Scientist: The target is a polyketide cyclase/dehydrase, and the binder is a nanobody aimed at a patch of helix with neighboring strand and loop residues.

Target sequence: MASIQKDIPIAAPAAAVWDAVRDFGAVHTRVARGFVTDTKLDGDIRIVSFANGSVVREQLVDCNDERRRLVYAIKNERITQHSASFQIVSEGEERCRVIWTTDVLPHEIAPYIEQQMELGARAMQDTLGRPHA

Starting nanobody: EVQLVESGGGLVQPGRSLTLSCAASGFTFDNAFMGWYRQAPGKQRELVAAIAGSNTRYADSVKGRFTISRDNAKNSIYLQMNSLRPEDTALYYCARLYFDRDGYLVRYWGQGTQVTVSS

The predicted pose of the binder on its target:
């Protein structure tokens, strides 16, 4: 199981969520506060610091405004394949879903990637969605 | 300092069961990324099972026979090994897994516990 997907309901319009997600260097403020603690841009790479102390380099692969889809990748000698995407899917004027997919090798890191995506999904709901009434 | 202490290895007949234990200390254990690896004579060390929180992954050769579990209160992970076969004979290592500052997977090993499956 090296392909992991989270379907994240967001209490906000798709356009607003996409505006935040497409802002590649602002993930720590606009997308997943508390999960991501800092982001620095280095060209088409974002240097992302996570709450667990990890720092990774994520290369922008594609940003498609028409499709509302962002694709990024992490590469190093120990992660032989990584591709991740955010796809924003409208559910009416005031709600959407974020489909977060990560395809990764080696297979042994899949439990860790899924654990991190669980944390990230909660942070995204909290950051992108409106507070409960 | 990080310590990983494996126990529960031994000599067993084919078809029998064995439970390995790994007691961990020196790091934040709760939901940690950990695994069991094994090394047969003349072979490279290979993944048997990995766990992060409640998420698990198994090598194809052990699926349905082995179960990894964790007990956060005891700072321990376990490997339940059922329907043991001679090809499961190996030195079994508990490992702490983490990604370093450059994003590289690091495997910190215990000393290992021997499992021998033979009639």

How do they meet?

Colleague: Every structure here is predicted, and every verdict on binding is inferred from those structures rather than measured. Numbering runs sequentially along each chain, without an antibody scheme. The binder's CDR1 and CDR2 loops lie against the target's helical stretch from His107 to Gln115, while CDR3 also reaches the target loop from Asn76 to Ile79.

Scientist: Take the mutant Phe33Arg + Gly103Thr. In CDR1, Phe33 rests against target Glu108, Ile109 and Tyr112, and in CDR3 the Gly103 backbone hydrogen-bonds to target Asn76.

Colleague: It ranks far lower than the start, which stays our reference, the best design so far. No reliable pose emerges. A charge may suit that largely nonpolar patch poorly, or threonine may restrict the loop, but the swaps can't be separated.

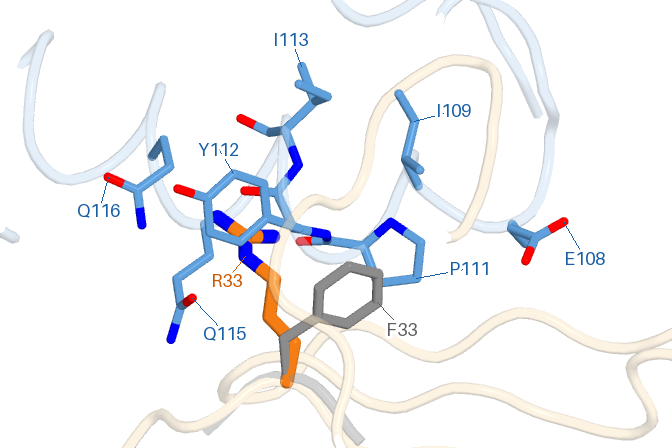
Phe33Arg laid onto the earlier pose, with the old side chain gray, the new one orange, and target residues including Glu108, Ile109 and Tyr112 blue. Here and below, any dashes link polar atoms that lie close in one sampled model; the discussion ignores those that don't recur across predictions.

Scientist: What about Asn31Asp + Leu105Tyr? Asn31 in CDR1 makes a backbone hydrogen bond to target Gln115, and Leu105 in CDR3 touches target Glu108 and Ile109.

Colleague: That ranks higher and becomes the reference. Asp31 keeps the bond, while Tyr105 lies against target Arg78. Binder Phe99 gains target Val56 and Ile74, and binder Arg101 pairs backbones with target Val55. Binder Tyr37 loses its bond to target Glu108, and binder Tyr104 leaves target Asn76 and Arg78. CDR3 seems to resettle with better hydrophobic packing.

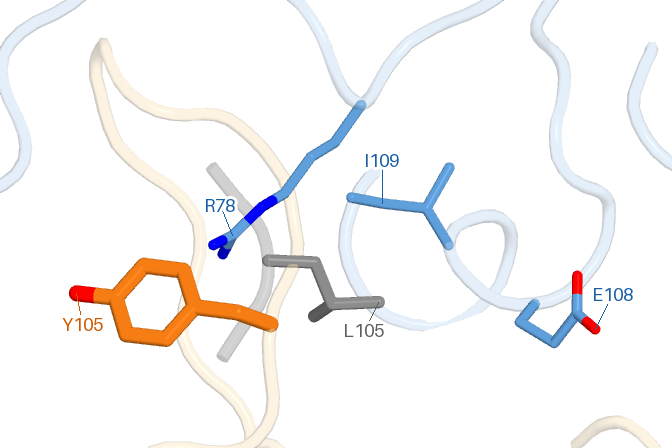
Leu105Tyr with target Arg78, Glu108 and Ile109.

Scientist: Suppose Asp31Asn reverses one of those swaps, at the residue whose backbone holds target Gln115.

Colleague: It ranks about the same, so the reference keeps Asp31. The bond persists with either side chain, and the earlier gain appears to belong to Leu105Tyr.

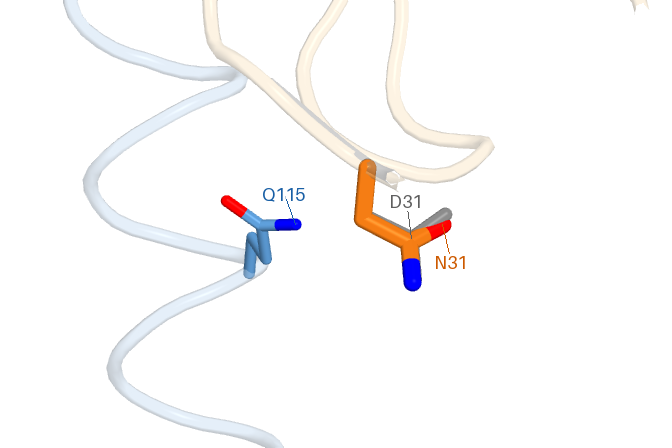
Asp31Asn beside target Gln115.

Scientist: How does Ile51Leu + Tyr104Leu fare? Ile51 in CDR2 only grazes target Pro111, while Tyr104 now covers target Pro106, Glu108 and Ile109.

Colleague: The pair is expected to hurt. Both leucines keep those contacts, but binder Arg57 loses a hydrogen bond to target His107. Leu104 may cover the patch less fully than a ring, or Leu51 may shift CDR2.

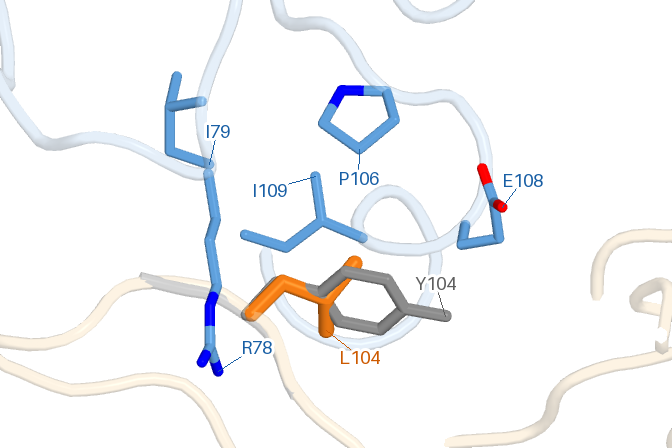
Tyr104Leu near target Pro106, Glu108 and Ile109.

Scientist: And Phe99Asn? This CDR3 ring sits among target Val56, Ile74, Ile79, Ile109 and Tyr112, with its backbone bonded to target Ser54.

Colleague: It is predicted to impair binding severely, and the nanobody has no dependable placement. A small polar amide probably cannot fill that hydrophobic pocket.

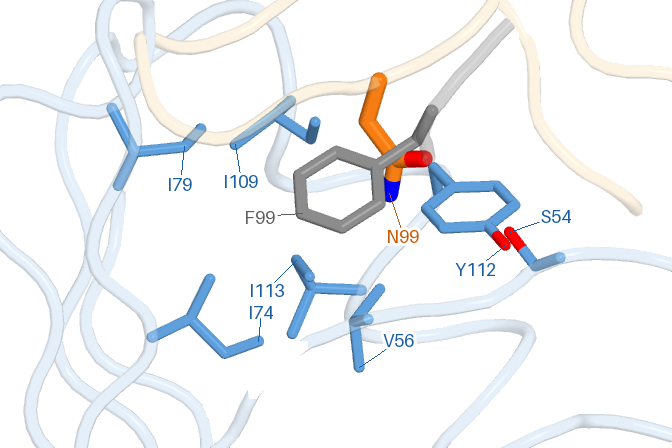
Phe99Asn laid onto the earlier pose among target Val56, Ile74, Ile79, Ile109 and Tyr112.

Scientist: Phe33His changes the ring that, in this reference, leans on target Tyr112. What happens?

Colleague: The mutant ranks much lower, with no convincing pose. Histidine is smaller and more polar, so simply having a ring seems insufficient here.

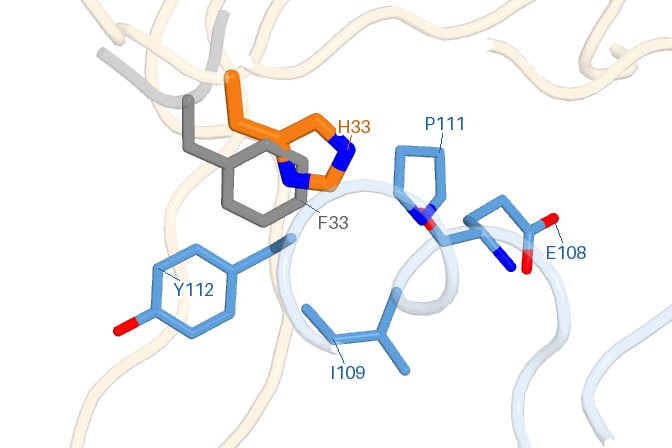
Phe33His with target Ile109, Pro111 and Tyr112.

Scientist: Consider Arg101Asn + Gly103Val in CDR3. Arg101 touches target Val55 and pairs with its backbone, while Gly103 skims target Asn76 and Arg78.

Colleague: Together they are expected to hurt badly, and the pose becomes uncertain. Valine may prevent a turn that glycine allows, or asparagine may favor the backbone pairing less. Neither swap can take the blame alone.

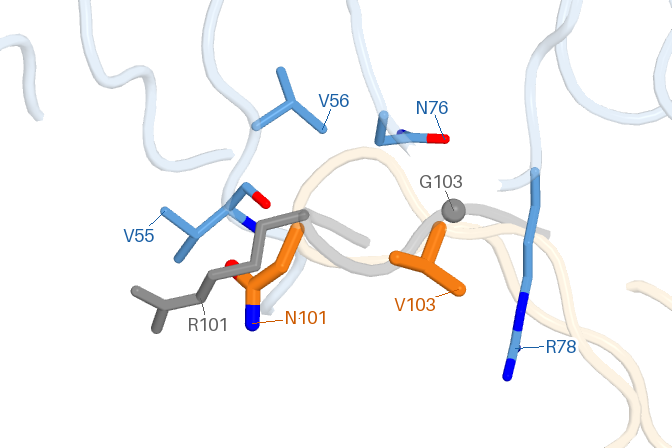
Arg101Asn + Gly103Val laid onto the earlier pose near target Val55, Asn76 and Arg78.

Scientist: What of Thr56Ile + Arg57Gly in CDR2? Thr56 hardly reaches target Pro111. Arg57 touches that proline and target His107, hydrogen-bonding to the histidine's backbone and side chain.

Colleague: This ranks far below the reference and yields no trustworthy complex. Glycine removes the side chain behind those contacts, a plausible cause, though isoleucine could contribute.

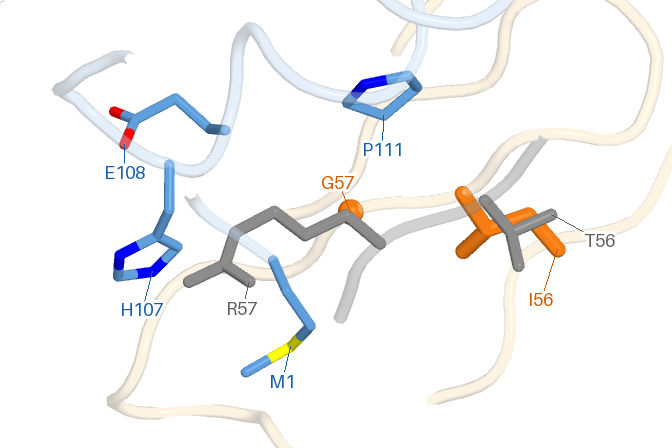
Thr56Ile + Arg57Gly beside target His107, Glu108 and Pro111.

Scientist: Tyr104Ile replaces the ring over target Pro106, Glu108 and Ile109. What is the prediction?

Colleague: Binding is predicted to be greatly impaired, with no settled pose. Hydrophobicity alone seems inadequate: isoleucine lacks the flat face, and its branching near the backbone may strain the loop.

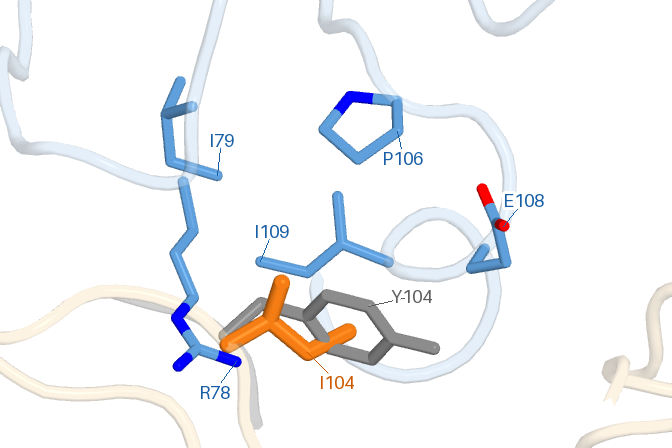
Tyr104Ile with target Pro106, Glu108 and Ile109.

Scientist: And Asp31Leu, where the binder's backbone bonds to target Gln115?

Colleague: It ranks far lower and cannot be placed reliably. A backbone contact doesn't explain that. Since aspartate and asparagine perform alike, CDR1 may need a small polar residue here.

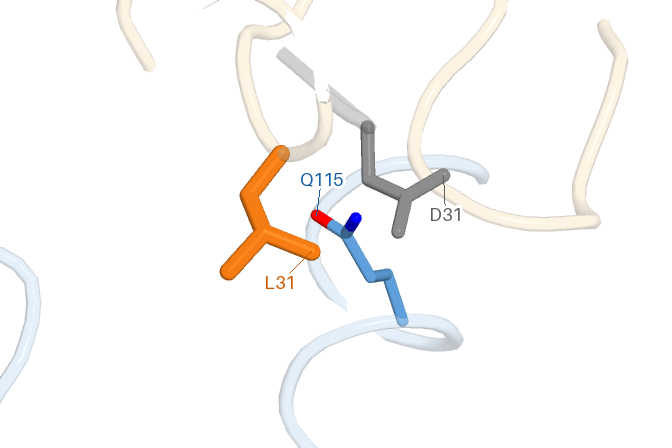
Asp31Leu laid onto the earlier pose beside target Gln115.

Scientist: What does Arg57Tyr do? The arginine has those two hydrogen bonds to target His107 and also touches target Pro111.

Colleague: It is predicted to improve binding, and becomes the reference. The hydrogen bonds go, but Tyr57 lies against target His107, Glu108 and Pro111, while binder Tyr104 loses contact with that glutamate. A broad ring on the helix may be worth more than polar bonds that compete with water.

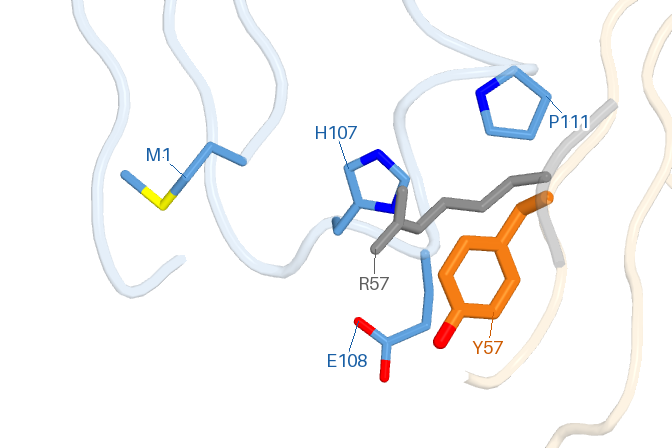
Arg57Tyr beside target His107, Glu108 and Pro111.

Scientist: How about Asn55Trp? This CDR2 asparagine touches target Pro111 and Glu114 and hydrogen-bonds to target Glu118.

Colleague: That swap is expected to hurt greatly, leaving no credible pose. Tryptophan is probably too bulky for a spot where the small amide fits closely against the helix.

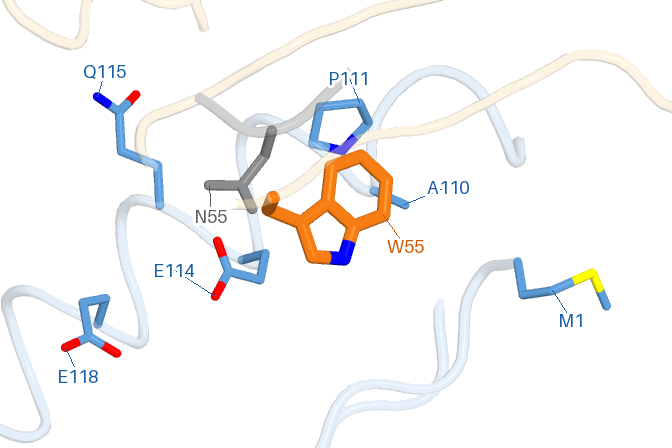
Asn55Trp among target Pro111, Glu114, Gln115 and Glu118.

Scientist: Take Ala32Ser + Arg101Lys. Ala32 in CDR1 has no consistent target contact, and Arg101 both touches target Val55 and pairs with its backbone.

Colleague: The mutant ranks higher, so both swaps enter the reference. Lys101 keeps the backbone pairing without the packing. Binder Asp31 trades its bond to target Gln115 for packing, binder Asn55 bonds to that glutamine, and binder Tyr104 regains target Glu108. Small loop adjustments may explain the gain, but neither swap earns separate credit.

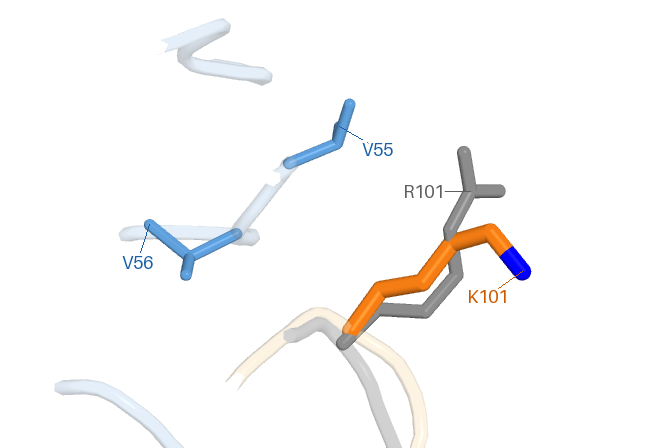
Arg101Lys with target Val55 and Val56.

Scientist: What about Asn55Thr? Asn55 now bonds to target Gln115 while still touching target Pro111 and Glu114.

Colleague: It ranks much lower. Thr55 keeps the packing but bonds to target Glu114 instead, and binder Ala52 loses target Tyr112. New hydrogen bonds from binder Asp31, Lys101 and Tyr104 to target Gln115, Asn76 and Glu108, respectively, don't compensate. Asparagine's particular reach and shape may seat CDR2 better.

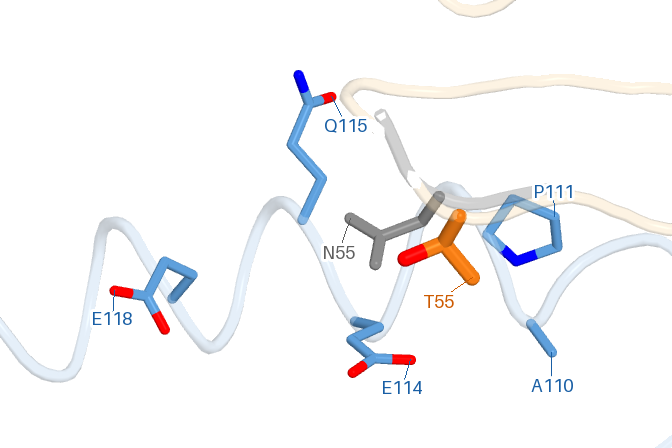
Asn55Thr near target Pro111, Glu114 and Gln115.

Scientist: And Phe33Leu, at the contact with target Tyr112?

Colleague: Leucine is predicted to impair binding sharply, and no clear pose remains. Taken with histidine, this suggests the position needs a side chain both aromatic and nonpolar.

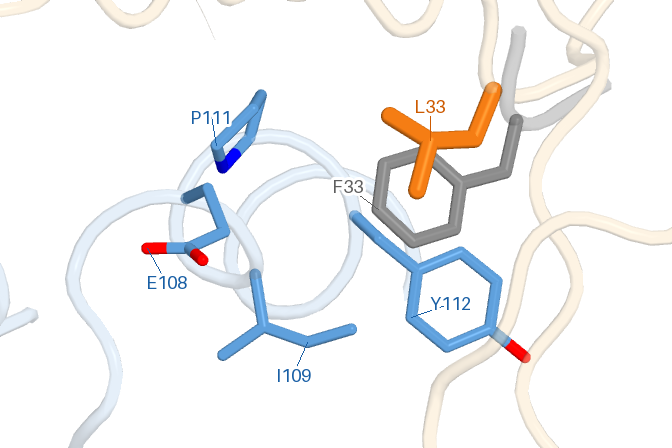
Phe33Leu beside target Ile109, Pro111 and Tyr112.

Scientist: Consider Gly53Glu + Tyr57Trp in CDR2. Gly53 brushes target Gln115, and Tyr57 covers target His107, Glu108 and Pro111.

Colleague: They rank far lower, without a reliable complex. Glutamate adds bulk and negative charge near an acidic helix, and tryptophan may be oversized. Either could be responsible.

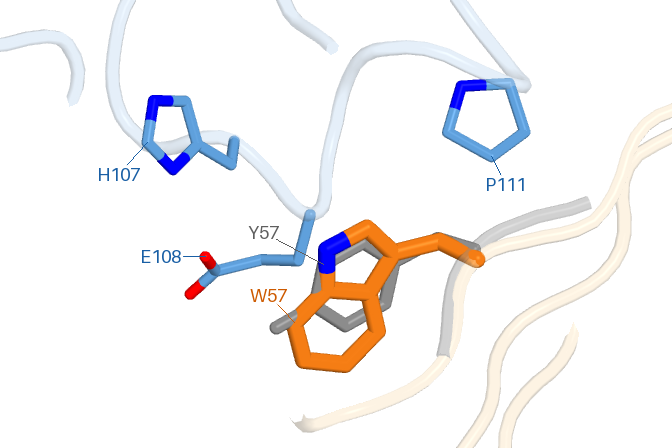
Tyr57Trp with target His107, Glu108 and Pro111.

Scientist: How does Tyr104Asn compare, with the tyrosine again spanning target Pro106, Glu108 and Ile109?

Colleague: It is expected to hurt. Asn104 makes no lasting target contact. Binder Phe99 loses target Ile74, and target Gln115 loses its bond with binder Asn55 and its packing with binder Asp31. Hydrogen bonds seen at the start return at binder Asp31, Tyr37 and Gly103, but apparently cannot replace the ring's coverage.

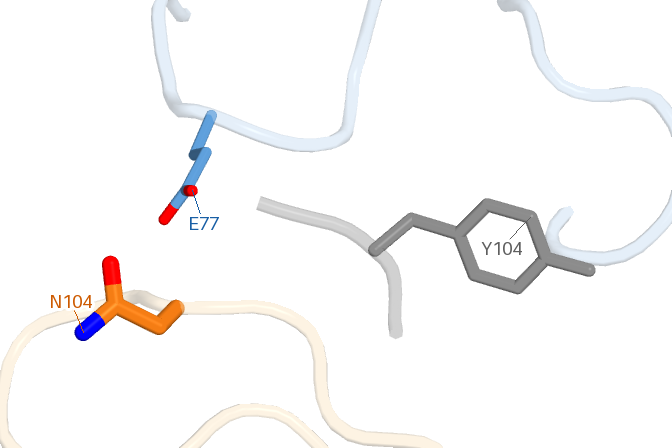
Tyr104Asn near target Glu77, with the old binder laid onto the new pose.

Scientist: And Asp31Asn + Tyr105Ala? Asp31 rests against target Gln115, while Tyr105 now only grazes target Arg78.

Colleague: This mutant ranks far lower. Ala105 still grazes the arginine, Asn31 makes the backbone bond to target Gln115, and binder Tyr104 bonds to target Glu108. However, binder Ala52, Asn55 and Phe99 lose their links to target Tyr112, Gln115 and Ile74, respectively. Asp31Asn is neutral in an earlier reference, so suspicion falls on losing Tyr105, which may shape CDR3, though that swap isn't isolated.

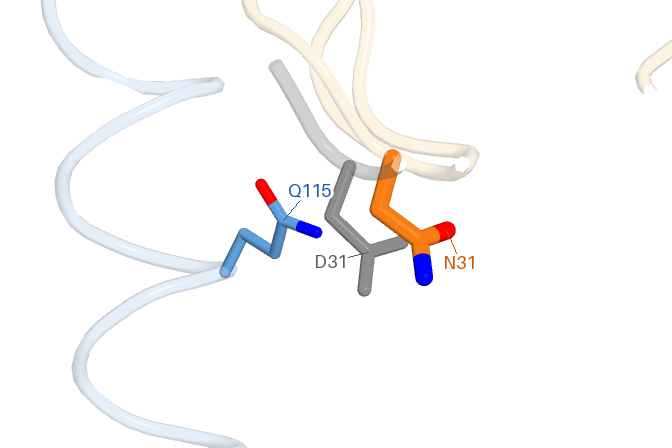
Asp31Asn with target Gln115.

Scientist: Which design comes out best overall?

Colleague: The one carrying Asn31Asp + Ala32Ser + Arg57Tyr + Arg101Lys + Leu105Tyr. It ranks far higher than the start, and its interface is predicted with confidence.

Final nanobody: EVQLVESGGGLVQPGRSLTLSCAASGFTFDDSFMGWYRQAPGKQRELVAAIAGSNTYYADSVKGRFTISRDNAKNSIYLQMNSLRPEDTALYYCARLYFDKDGYYVRYWGQGTQVTVSS

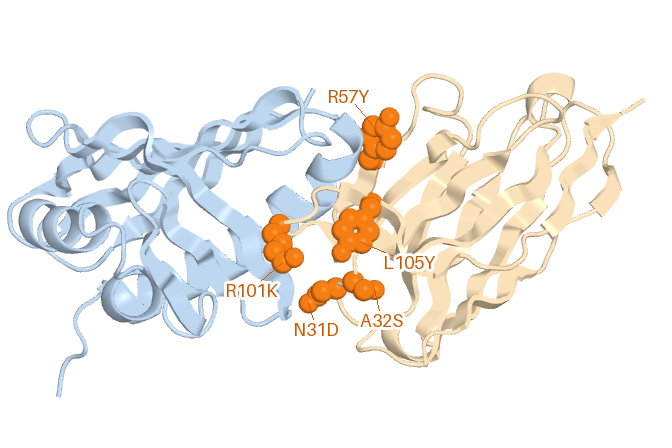
The whole final complex, with the target pale blue, the binder pale orange, and side chains that differ from the start as orange spheres.

Scientist: So what does this target want from a binder?

Colleague: The predictions favor aromatic side chains fitted to its nonpolar surfaces. Binder Phe99 fills the pocket of target Ile74, Ile79, Ile109, Tyr112 and Ile113, and binder Phe33 meets that same tyrosine. Binder Tyr57 covers target His107, Glu108 and Pro111, while binder Tyr104 covers target Pro106, Glu108 and Ile109.

Around those rings, they favor a binder with asparagine at 55 to reach target Gln115, aspartate or asparagine at 31, and a backbone at 101 that pairs with target Val55. Tyrosine is preferred at 105 despite little direct contact, and Ser32 and Lys101 are supported only as a pair.

They argue against replacing the rings at 33, 99 and 104 with smaller residues, putting leucine at 31, or putting tryptophan or threonine at 55. Binder Gly53 and Gly103 are safest kept, though that evidence comes only from paired swaps. Above all, they discourage giving up close packing for extra hydrogen bonds.